# A nanobody against a bacterial putative Se/S carrier protein

A glutamate on a loop between a helix and a strand was the landmark of this site. The target was a bacterial putative Se/S carrier protein-like domain-containing protein, possibly a single domain of it, and the binder was a 121-residue nanobody. However plausible they look, all structures and binding effects here were computed, not measured.

Target sequence: MTGKPDYLIALFNSVSHVIRAERILNGQGIPHKIVPVPKHISSDCGVCIRFLPEYRDQIIQKLEGKTEIIEIREL

Starting nanobody: QVQLVESGGGLVQAGGSLRLSCAASGFDNRIIAMRWYRQAPGKEREWVAAIRWDGSDTYYADSVKGRFTISRDNAKNTVYLQMNSLKPEDTAVYYCNVLRSISSYKLRGYWGQGTQVTVSA

Co-folded model of the target and the binder:
């Protein structure tokens, strides 16, 4: 894929990690949404965080060391 | 492809020390972070420590701060976890994890097989 995707998703180990990530991102004012993991993606939990690609590097920076991202994929 | 091999686990008495190693092959400049996780019986896998690939920052879970040190040796493509003042509560299988960029937007996590650490009273 060579074009810019509309959205990215971050996958986590568990729902508790997703909730912690949401709390951190809310506190930083970083736009995001908890959404169901798409059916074609294998995941340890059924929810993930959706966000615009322009926030990827901020999200990686803010979550590393607190609630770790396992994977980022295009939506 | 990145392949991860952990070593250095074992049985140790409380108050003792162990040094875990994670050797990565297929390593390139696309690594974002390297991390240690652990999982005790009946518990969720929990994050322990992380190091940014550029070496600029290290991070620790509160339960291990001051006792564990994460470090890396870029020449050997190896990350270490020095564990001091070990407690029975540190007993777990320890896993190495690498977060790596695989395209302009995608990141993928890679996991090792795990190494057992057992701390006896």
């Amino acid at each position: 894929m060579t074009g810019k995707p509309d959205y990215l998703i971050a996958l986590f180990n568990s729902v508790s990690h997703v909730i912690r990530a949401e709390r951190i991102l809310n506190g930083q004012g970083i736009p995001h949404k908890i959404v169901p993991v798409p059916k074609h993606i294998s995941s340890d939990c059924g929810v993930c965080i959706r966000f615009l690609p322009e926030y990827r590097d901020q999200i990686i920076q803010k979550l590393e060391g607190k609630t770790e991202i396992i994977e980022i994929r295009e939506l | 492809q990145v392949q991860l091999v952990e070593s250095g686990g074992g049985l140790v008495q409380a108050g003792g020390s162990l040094r875990l190693s994670c050797a990565a092959s297929g390593f390139d400049n696309r690594i974002i972070a390297m991390r240690w996780y652990r999982q005790a019986p009946g518990k969720e896998r929990e994050w322990v420590a992380a190091i940014r690939w550029d070496g600029s920052d290290t991070y620790y879970a509160d339960s291990v701060k001051g006792r564990f040190t994460i470090s890396r040796d870029n020449a050997k493509n190896t990350v270490y976890l020095q564990m001091n003042s070990l407690k029975p509560e540190d007993t777990a299988v320890y896993y190495c994890n690498v977060l790596r960029s695989i395209s302009s937007y995608k990141l993928r996590g890679y996991w090792g097989q795990g190494t057992q650490v057992t701390v006896s009273a």

Numbering is sequential along each chain and follows no antibody scheme. All changes were in the nanobody, and each variant was compared with the parent sequence, the best design up to that point.

In the starting model, the nanobody's Arg35 formed a salt bridge with that glutamate, the target's Glu64. CDR3 ran along the target's strand, hydrogen-bonding backbone to backbone with Ile70 and Ile72.

## Ala33→Val

Ala33→Val, in CDR1, was expected to help. Both side chains rested against the target's Glu64, and the larger valine may have filled that space better. The contacts did not establish why, since the framework also lost Trp47's hydrogen bond to the target's Glu68 and Trp111's contact with its Ile70. Val33 was carried forward.

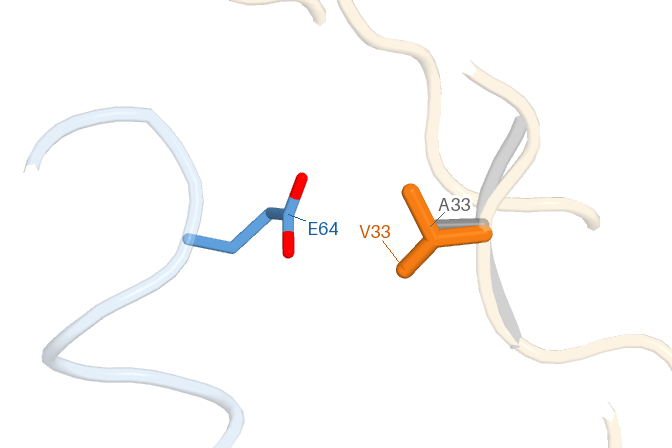
Ala33→Val beside Glu64, with the old side chain gray, the new one orange and target residues blue. These views use one predicted model apiece and draw its polar contacts as dashes; some don't hold up in repeat predictions, and the text doesn't count them.

## Ile32→Tyr/Tyr59→Phe

Predicted binding was much weaker with Ile32→Tyr/Tyr59→Phe. In CDR1, Ile32 had only grazed the target's Ile60, whereas tyrosine lay against it and hydrogen-bonded to Arg56 and Asp57. In CDR2, Phe59 kept the tyrosine's contacts with the target's Glu64 and Gly65. These contacts did not explain the decline, and neither change was tested alone.

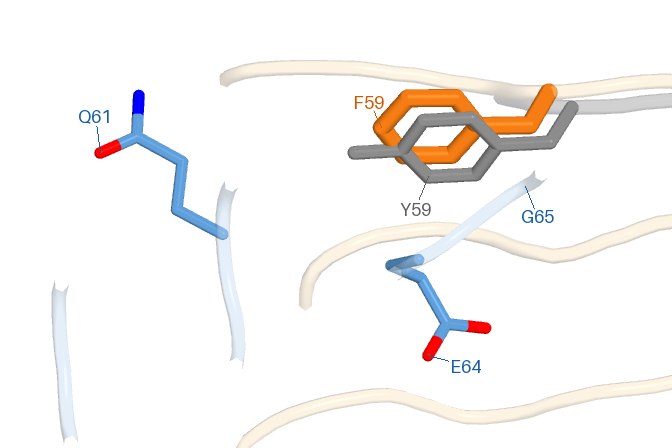
Tyr59→Phe near the target's Gln61, Glu64 and Gly65.

## Ser104→Leu/Tyr105→Ser

The CDR3 pair Ser104→Leu/Tyr105→Ser was computed to be very unfavorable. Position 104 kept its backbone hydrogen bond to the target's Arg56. Tyr105 had covered the target's Lys4, Pro5, Leu8 and Pro53 and bonded to Arg56 through its backbone, but serine retained only Leu8 and added a hydrogen bond to Glu74. Losing the ring's broad surface was a likely cost, though Leu104 may have contributed.

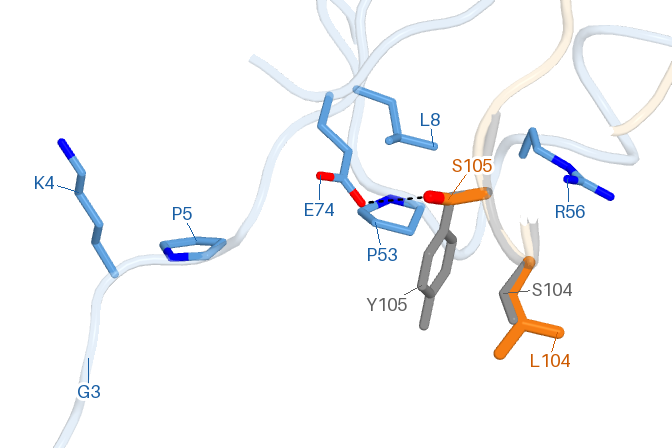
Ser104→Leu/Tyr105→Ser with target residues including Lys4, Pro5, Leu8, Arg56 and Glu74.

## Arg35→Ile/Leu107→Ile

Arg35→Ile/Leu107→Ile ranked far lower, and the complex could not be modelled reliably. Arg35, in CDR1, had paired with the target's Glu64, touched Glu68 and hydrogen-bonded to the Ile69 backbone. Leu107, in CDR3, had lain against the target's Ile60 and Ile72. The variant removed a charge beside an acidic loop and altered the branching of a hydrophobic side chain, and either could have mattered.

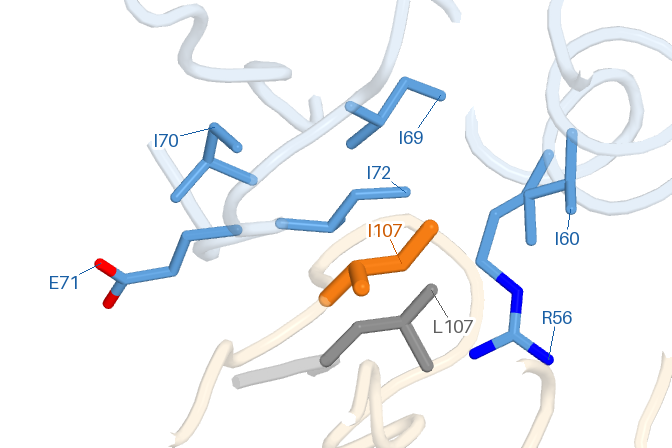
Leu107→Ile laid onto the parent's pose, near the target's Arg56, Ile60 and Ile72.

## Trp53→Val/Leu107→Tyr

Trp53→Val/Leu107→Tyr was predicted to destabilize the complex greatly. Position 53, in CDR2, made no lasting contact with the target as either residue. Tyr107 kept leucine's contacts and added packing and a hydrogen bond with the target's Arg56. Nearby, Tyr105 lost its backbone bond to Arg56, and Lys106 left the target's Glu74. A disturbed CDR3 or an indirect effect of removing tryptophan might have been responsible.

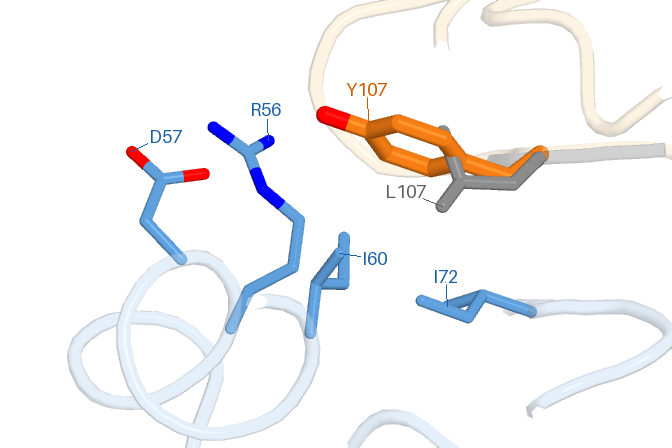
Leu107→Tyr among the target's Arg56, Asp57, Ile60 and Ile72.

## Arg35→Asn

On its own, Arg35→Asn was expected to hurt badly, and no dependable binding arrangement emerged. Asparagine can form hydrogen bonds but is short and neutral. The target's Glu64 and Glu68 therefore seemed to call for arginine's reach, its positive charge or both.

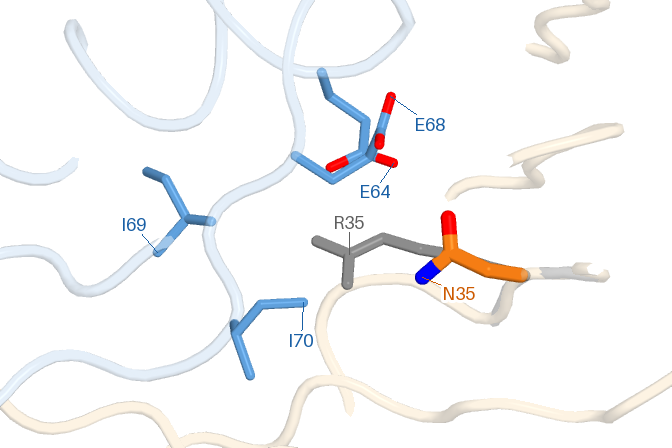
Arg35→Asn laid onto the parent's pose, with the target's Glu64, Glu68, Ile69 and Ile70.

## Gly109→Glu

With Gly109→Glu in CDR3, predicted binding was far weaker and the nanobody's placement became uncertain. Glycine had made a backbone hydrogen bond with the target's Ile70. A side chain here may have crowded that close pairing or restricted the backbone, and its negative charge would have sat near the target's Glu71.

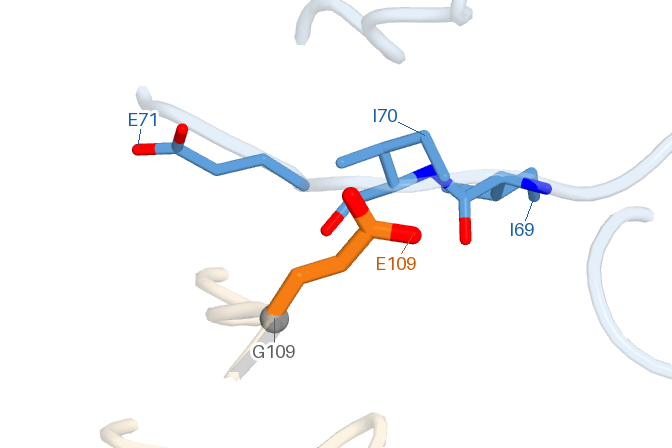
Gly109→Glu laid onto the parent's pose, beside the target's Ile69, Ile70 and Glu71.

## Val33→Tyr/Tyr59→Lys

Val33→Tyr/Tyr59→Lys ranked lower. Tyr33 extended beyond the target's Glu64 to Ile60. Lys59 stayed against Glu64, lost Gly65 and hydrogen-bonded to the Gln61 backbone, while the nanobody's Arg108 gained a salt bridge with the target's Glu71. The new contacts may have been outweighed by crowding at position 33 or by the missing ring at 59.

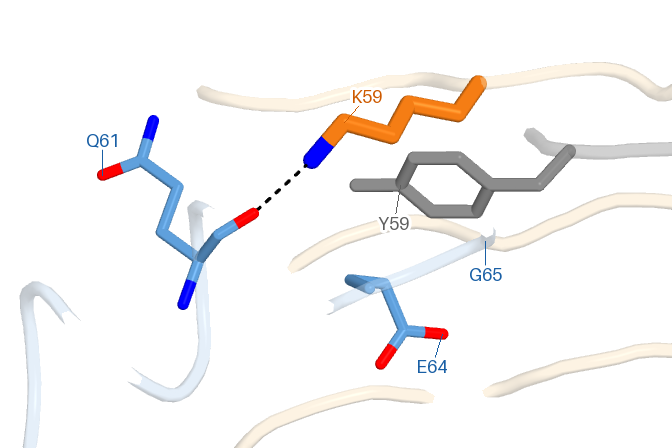
Tyr59→Lys near the target's Gln61, Glu64 and Gly65.

## Tyr59→Trp/Arg108→Glu

Tyr59→Trp/Arg108→Glu was computed to be unfavorable. Tryptophan met the same target residues as tyrosine, Glu64 and Gly65, and position 108 in CDR3 only skimmed the target's Ile70 and Glu71 before and after. The contacts offered no explanation, although a negative charge near Glu71 could have been repelled.

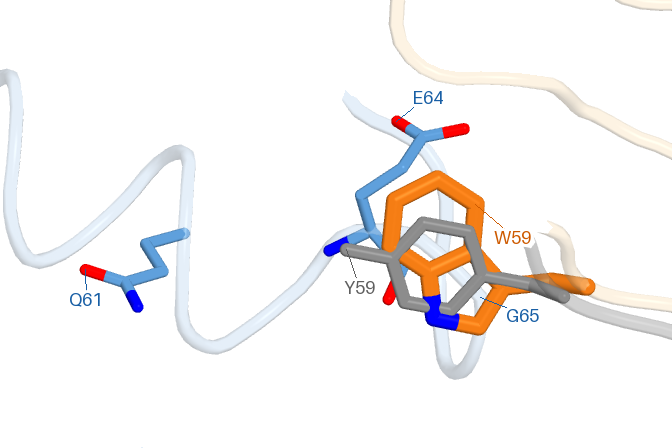
Tyr59→Trp with the target's Gln61, Glu64 and Gly65.

## Arg35→Met/Arg108→Thr

Predicted binding was much weaker for Arg35→Met/Arg108→Thr, which yielded no trustworthy model of the complex. Methionine has much of arginine's length but cannot form a salt bridge with the target's Glu64. This fitted a need for charge at position 35, though the peripheral Arg108 was removed too.

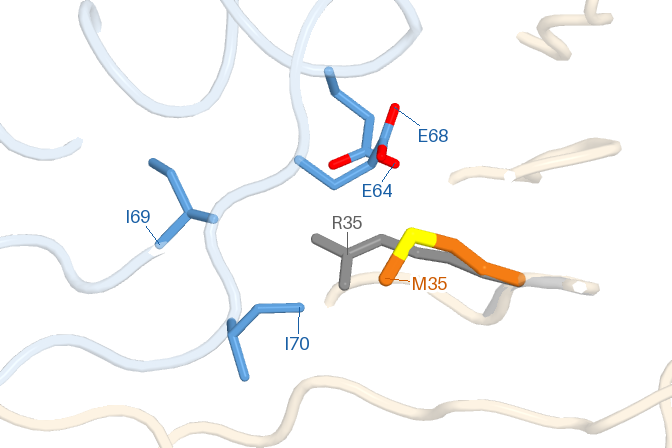
Arg35→Met laid onto the parent's pose, facing the target's Glu64, Glu68, Ile69 and Ile70.

## Tyr105→Gln/Leu107→Phe

Tyr105→Gln/Leu107→Phe was expected to hurt severely, and the binding mode was left unresolved. Glutamine removed the ring that had covered the target's Lys4, Pro5 and Leu8, while phenylalanine added bulk where leucine had met Ile60 and Ile72. The result echoed the earlier loss of that ring, without isolating it.

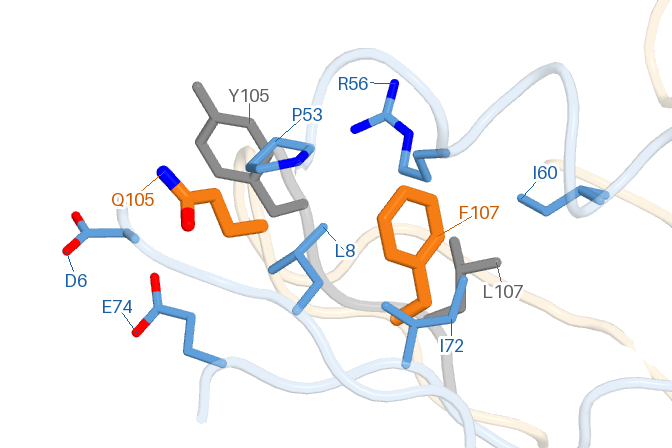
Tyr105→Gln/Leu107→Phe with target residues including Leu8, Pro53, Arg56, Ile60 and Ile72.

## Leu99→Phe/Lys106→Tyr

Leu99→Phe/Lys106→Tyr, both in CDR3, was predicted to stabilize the complex greatly. Leu99 had hardly reached the target's strand, but phenylalanine settled against Ile60, Ile69 and Ile72, a hydrophobic patch suited to a large nonpolar ring. Position 106 traded contact with the target's Glu74 for Glu71 and Arg73, whose long side chains can support a flat ring.

The nanobody's Tyr105 gained packing and a backbone hydrogen bond with Glu74 while leaving Pro53. Its Arg35 moved against Glu64 and lost the bond to Ile69, and Tyr59 left Gly65. Better coverage of the patch and strand probably explained the gain, which could not be divided between the changes. Both entered the parent sequence.

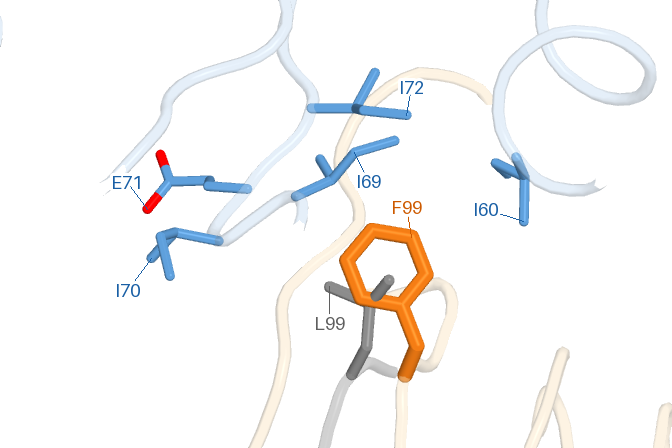
Leu99→Phe with the target's Ile60, Ile69, Ile70, Glu71 and Ile72.

## Val33→Ala/Leu107→Tyr

Val33→Ala/Leu107→Tyr ranked about level with the parent sequence. Val33 had by now drifted to the edge of the target's Glu64, and alanine restored that contact. Leu107 had been touching the target's Arg56 and Ile72, and tyrosine added Ile60 and a hydrogen bond to Arg56. However, the nanobody's Phe99 lost Ile60, and contacts shifted around the acidic loop. Gains and losses apparently balanced, and neither change was kept.

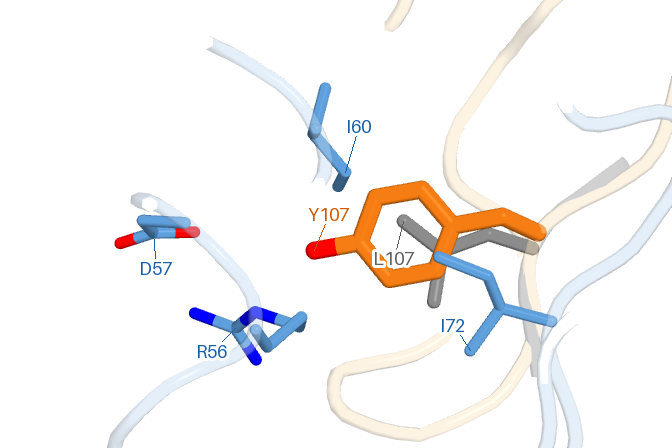
Leu107→Tyr, from the variant with Val33→Ala, near the target's Arg56, Ile60 and Ile72.

## Leu107→Tyr

Leu107→Tyr alone left predicted binding essentially unchanged. Tyrosine again bonded to the target's Arg56 and touched Ile60 while Phe99 lost it, suggesting that the rings competed for the same surface. This tolerance cast suspicion on Trp53→Val in the earlier pairing, although the parent sequence had differed then. Leu107 stayed.

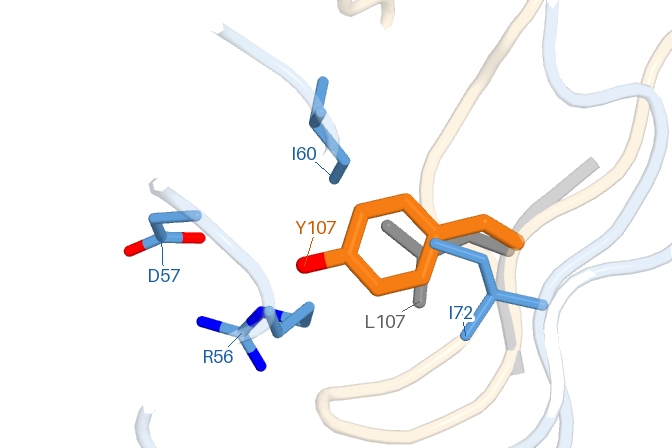
Leu107→Tyr with the target's Arg56, Asp57, Ile60 and Ile72.

## Tyr105→Phe/Leu107→Thr

Tyr105→Phe/Leu107→Thr was computed to be strongly unfavorable. Phe105 still covered the target's Lys4, Pro5 and Leu8 but lost its packing and backbone bond with Glu74. Thr107 kept the backbone bond to the target's Ile72 and hydrogen-bonded to Arg56, yet no longer packed against either, and Ser104's backbone bond to Arg56 disappeared. A small polar residue may have been a poor replacement for leucine, though the missing hydroxyl at 105 could also have counted.

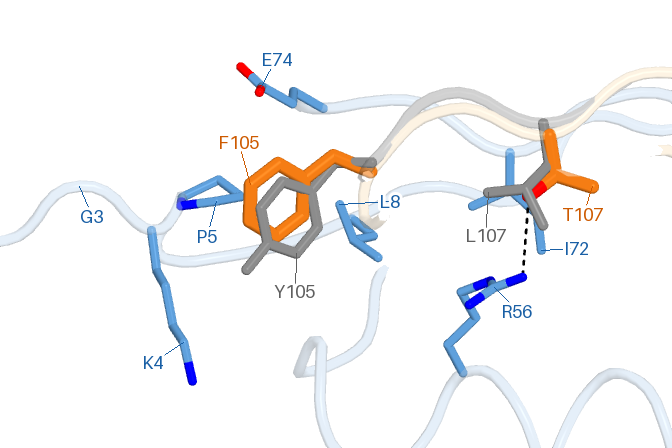
Tyr105→Phe/Leu107→Thr with target residues including Lys4, Pro5, Leu8, Arg56, Ile72 and Glu74.

## Ala50→Asn/Leu107→Gly

Ala50→Asn/Leu107→Gly ranked much lower, with no convincing placement on the target. Ala50, in CDR2, had sat against the target's Glu64, where asparagine might have been too large. Glycine removed the side chain that had met the target's Arg56 and Ile72 and may have loosened CDR3. Either change could have caused the decline.

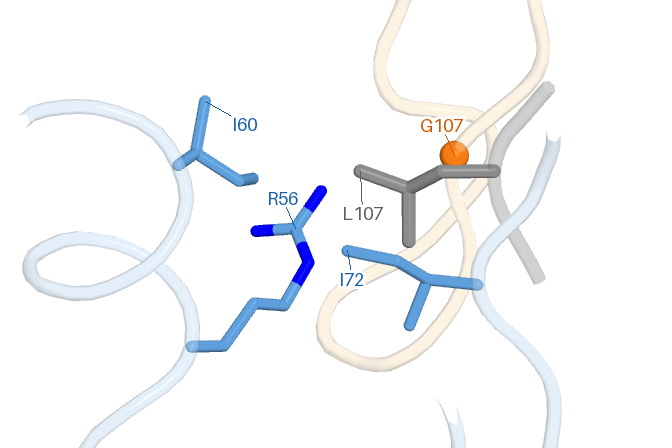
Leu107→Gly laid onto the parent's pose, near the target's Arg56, Ile60 and Ile72.

## Arg52→Tyr/Ser56→Gly

Predicted binding was stronger with Arg52→Tyr/Ser56→Gly in CDR2. Arg52 had only brushed the target's Ile60, whereas tyrosine lay against Ile60 and Glu64 and hydrogen-bonded to both, using the backbone of Ile60. The nanobody's Trp47 gained contact with Glu64 as Tyr59 lost it. A ring bearing a hydroxyl seemed well suited to this partly hydrophobic, partly charged spot. Position 56 stayed away from the target, but an effect of glycine on loop shape could not be excluded. Both changes were kept.

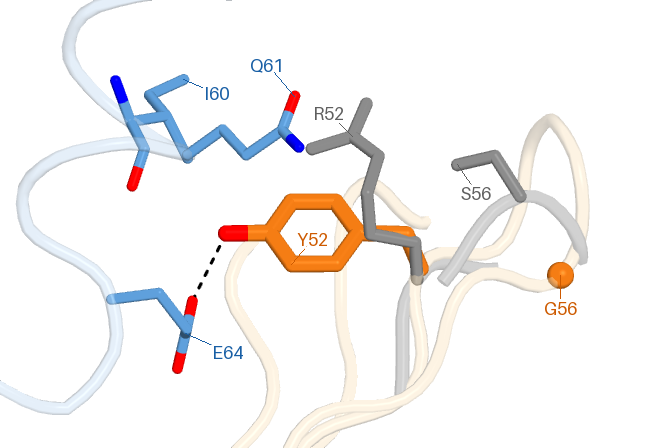
Arg52→Tyr/Ser56→Gly with the target's Ile60, Gln61 and Glu64.

## The resulting design

The best design combined Ala33→Val/Arg52→Tyr/Ser56→Gly/Leu99→Phe/Lys106→Tyr. It ranked far higher than the starting nanobody, and its interface was predicted with confidence.

Final nanobody: QVQLVESGGGLVQAGGSLRLSCAASGFDNRIIVMRWYRQAPGKEREWVAAIYWDGGDTYYADSVKGRFTISRDNAKNTVYLQMNSLKPEDTAVYYCNVFRSISSYYLRGYWGQGTQVTVSA

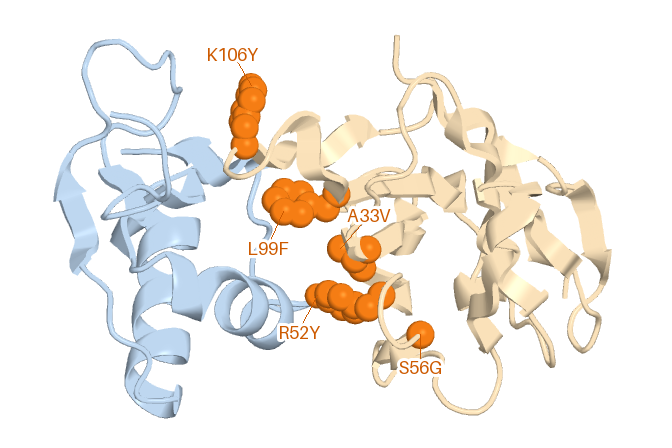
The final complex, with the target pale blue, the nanobody pale orange and side chains that differ from the start as orange spheres.

## What the target wanted from a binder

The predictions favored surrounding the target's Glu64, with Arg35 supplying a positive charge, Trp47 and Tyr52 supplying hydrogen bonds, and a small Ala50 alongside. Every variant lacking Arg35 ranked far lower.

They also favored a large hydrophobic side chain, Phe99, on the target's Ile60, Ile69 and Ile72. Along the strand, the preferred CDR3 placed Tyr105 against Lys4, Pro5, Leu8 and Glu74, and Tyr106 against Glu71 and Arg73. Backbone bonds from positions 107 and 109 to Ile72 and Ile70 held the loop in place, with leucine or tyrosine acceptable at 107 and glycine preferred at 109.

The predictions argued against a neutral residue at 35 and glutamate at 109. On weaker evidence from paired changes, they also argued against replacing Tyr59 or Tyr105 and against shrinking the side chain at 107. Extra hydrogen bonds alone did not ensure stronger predicted binding.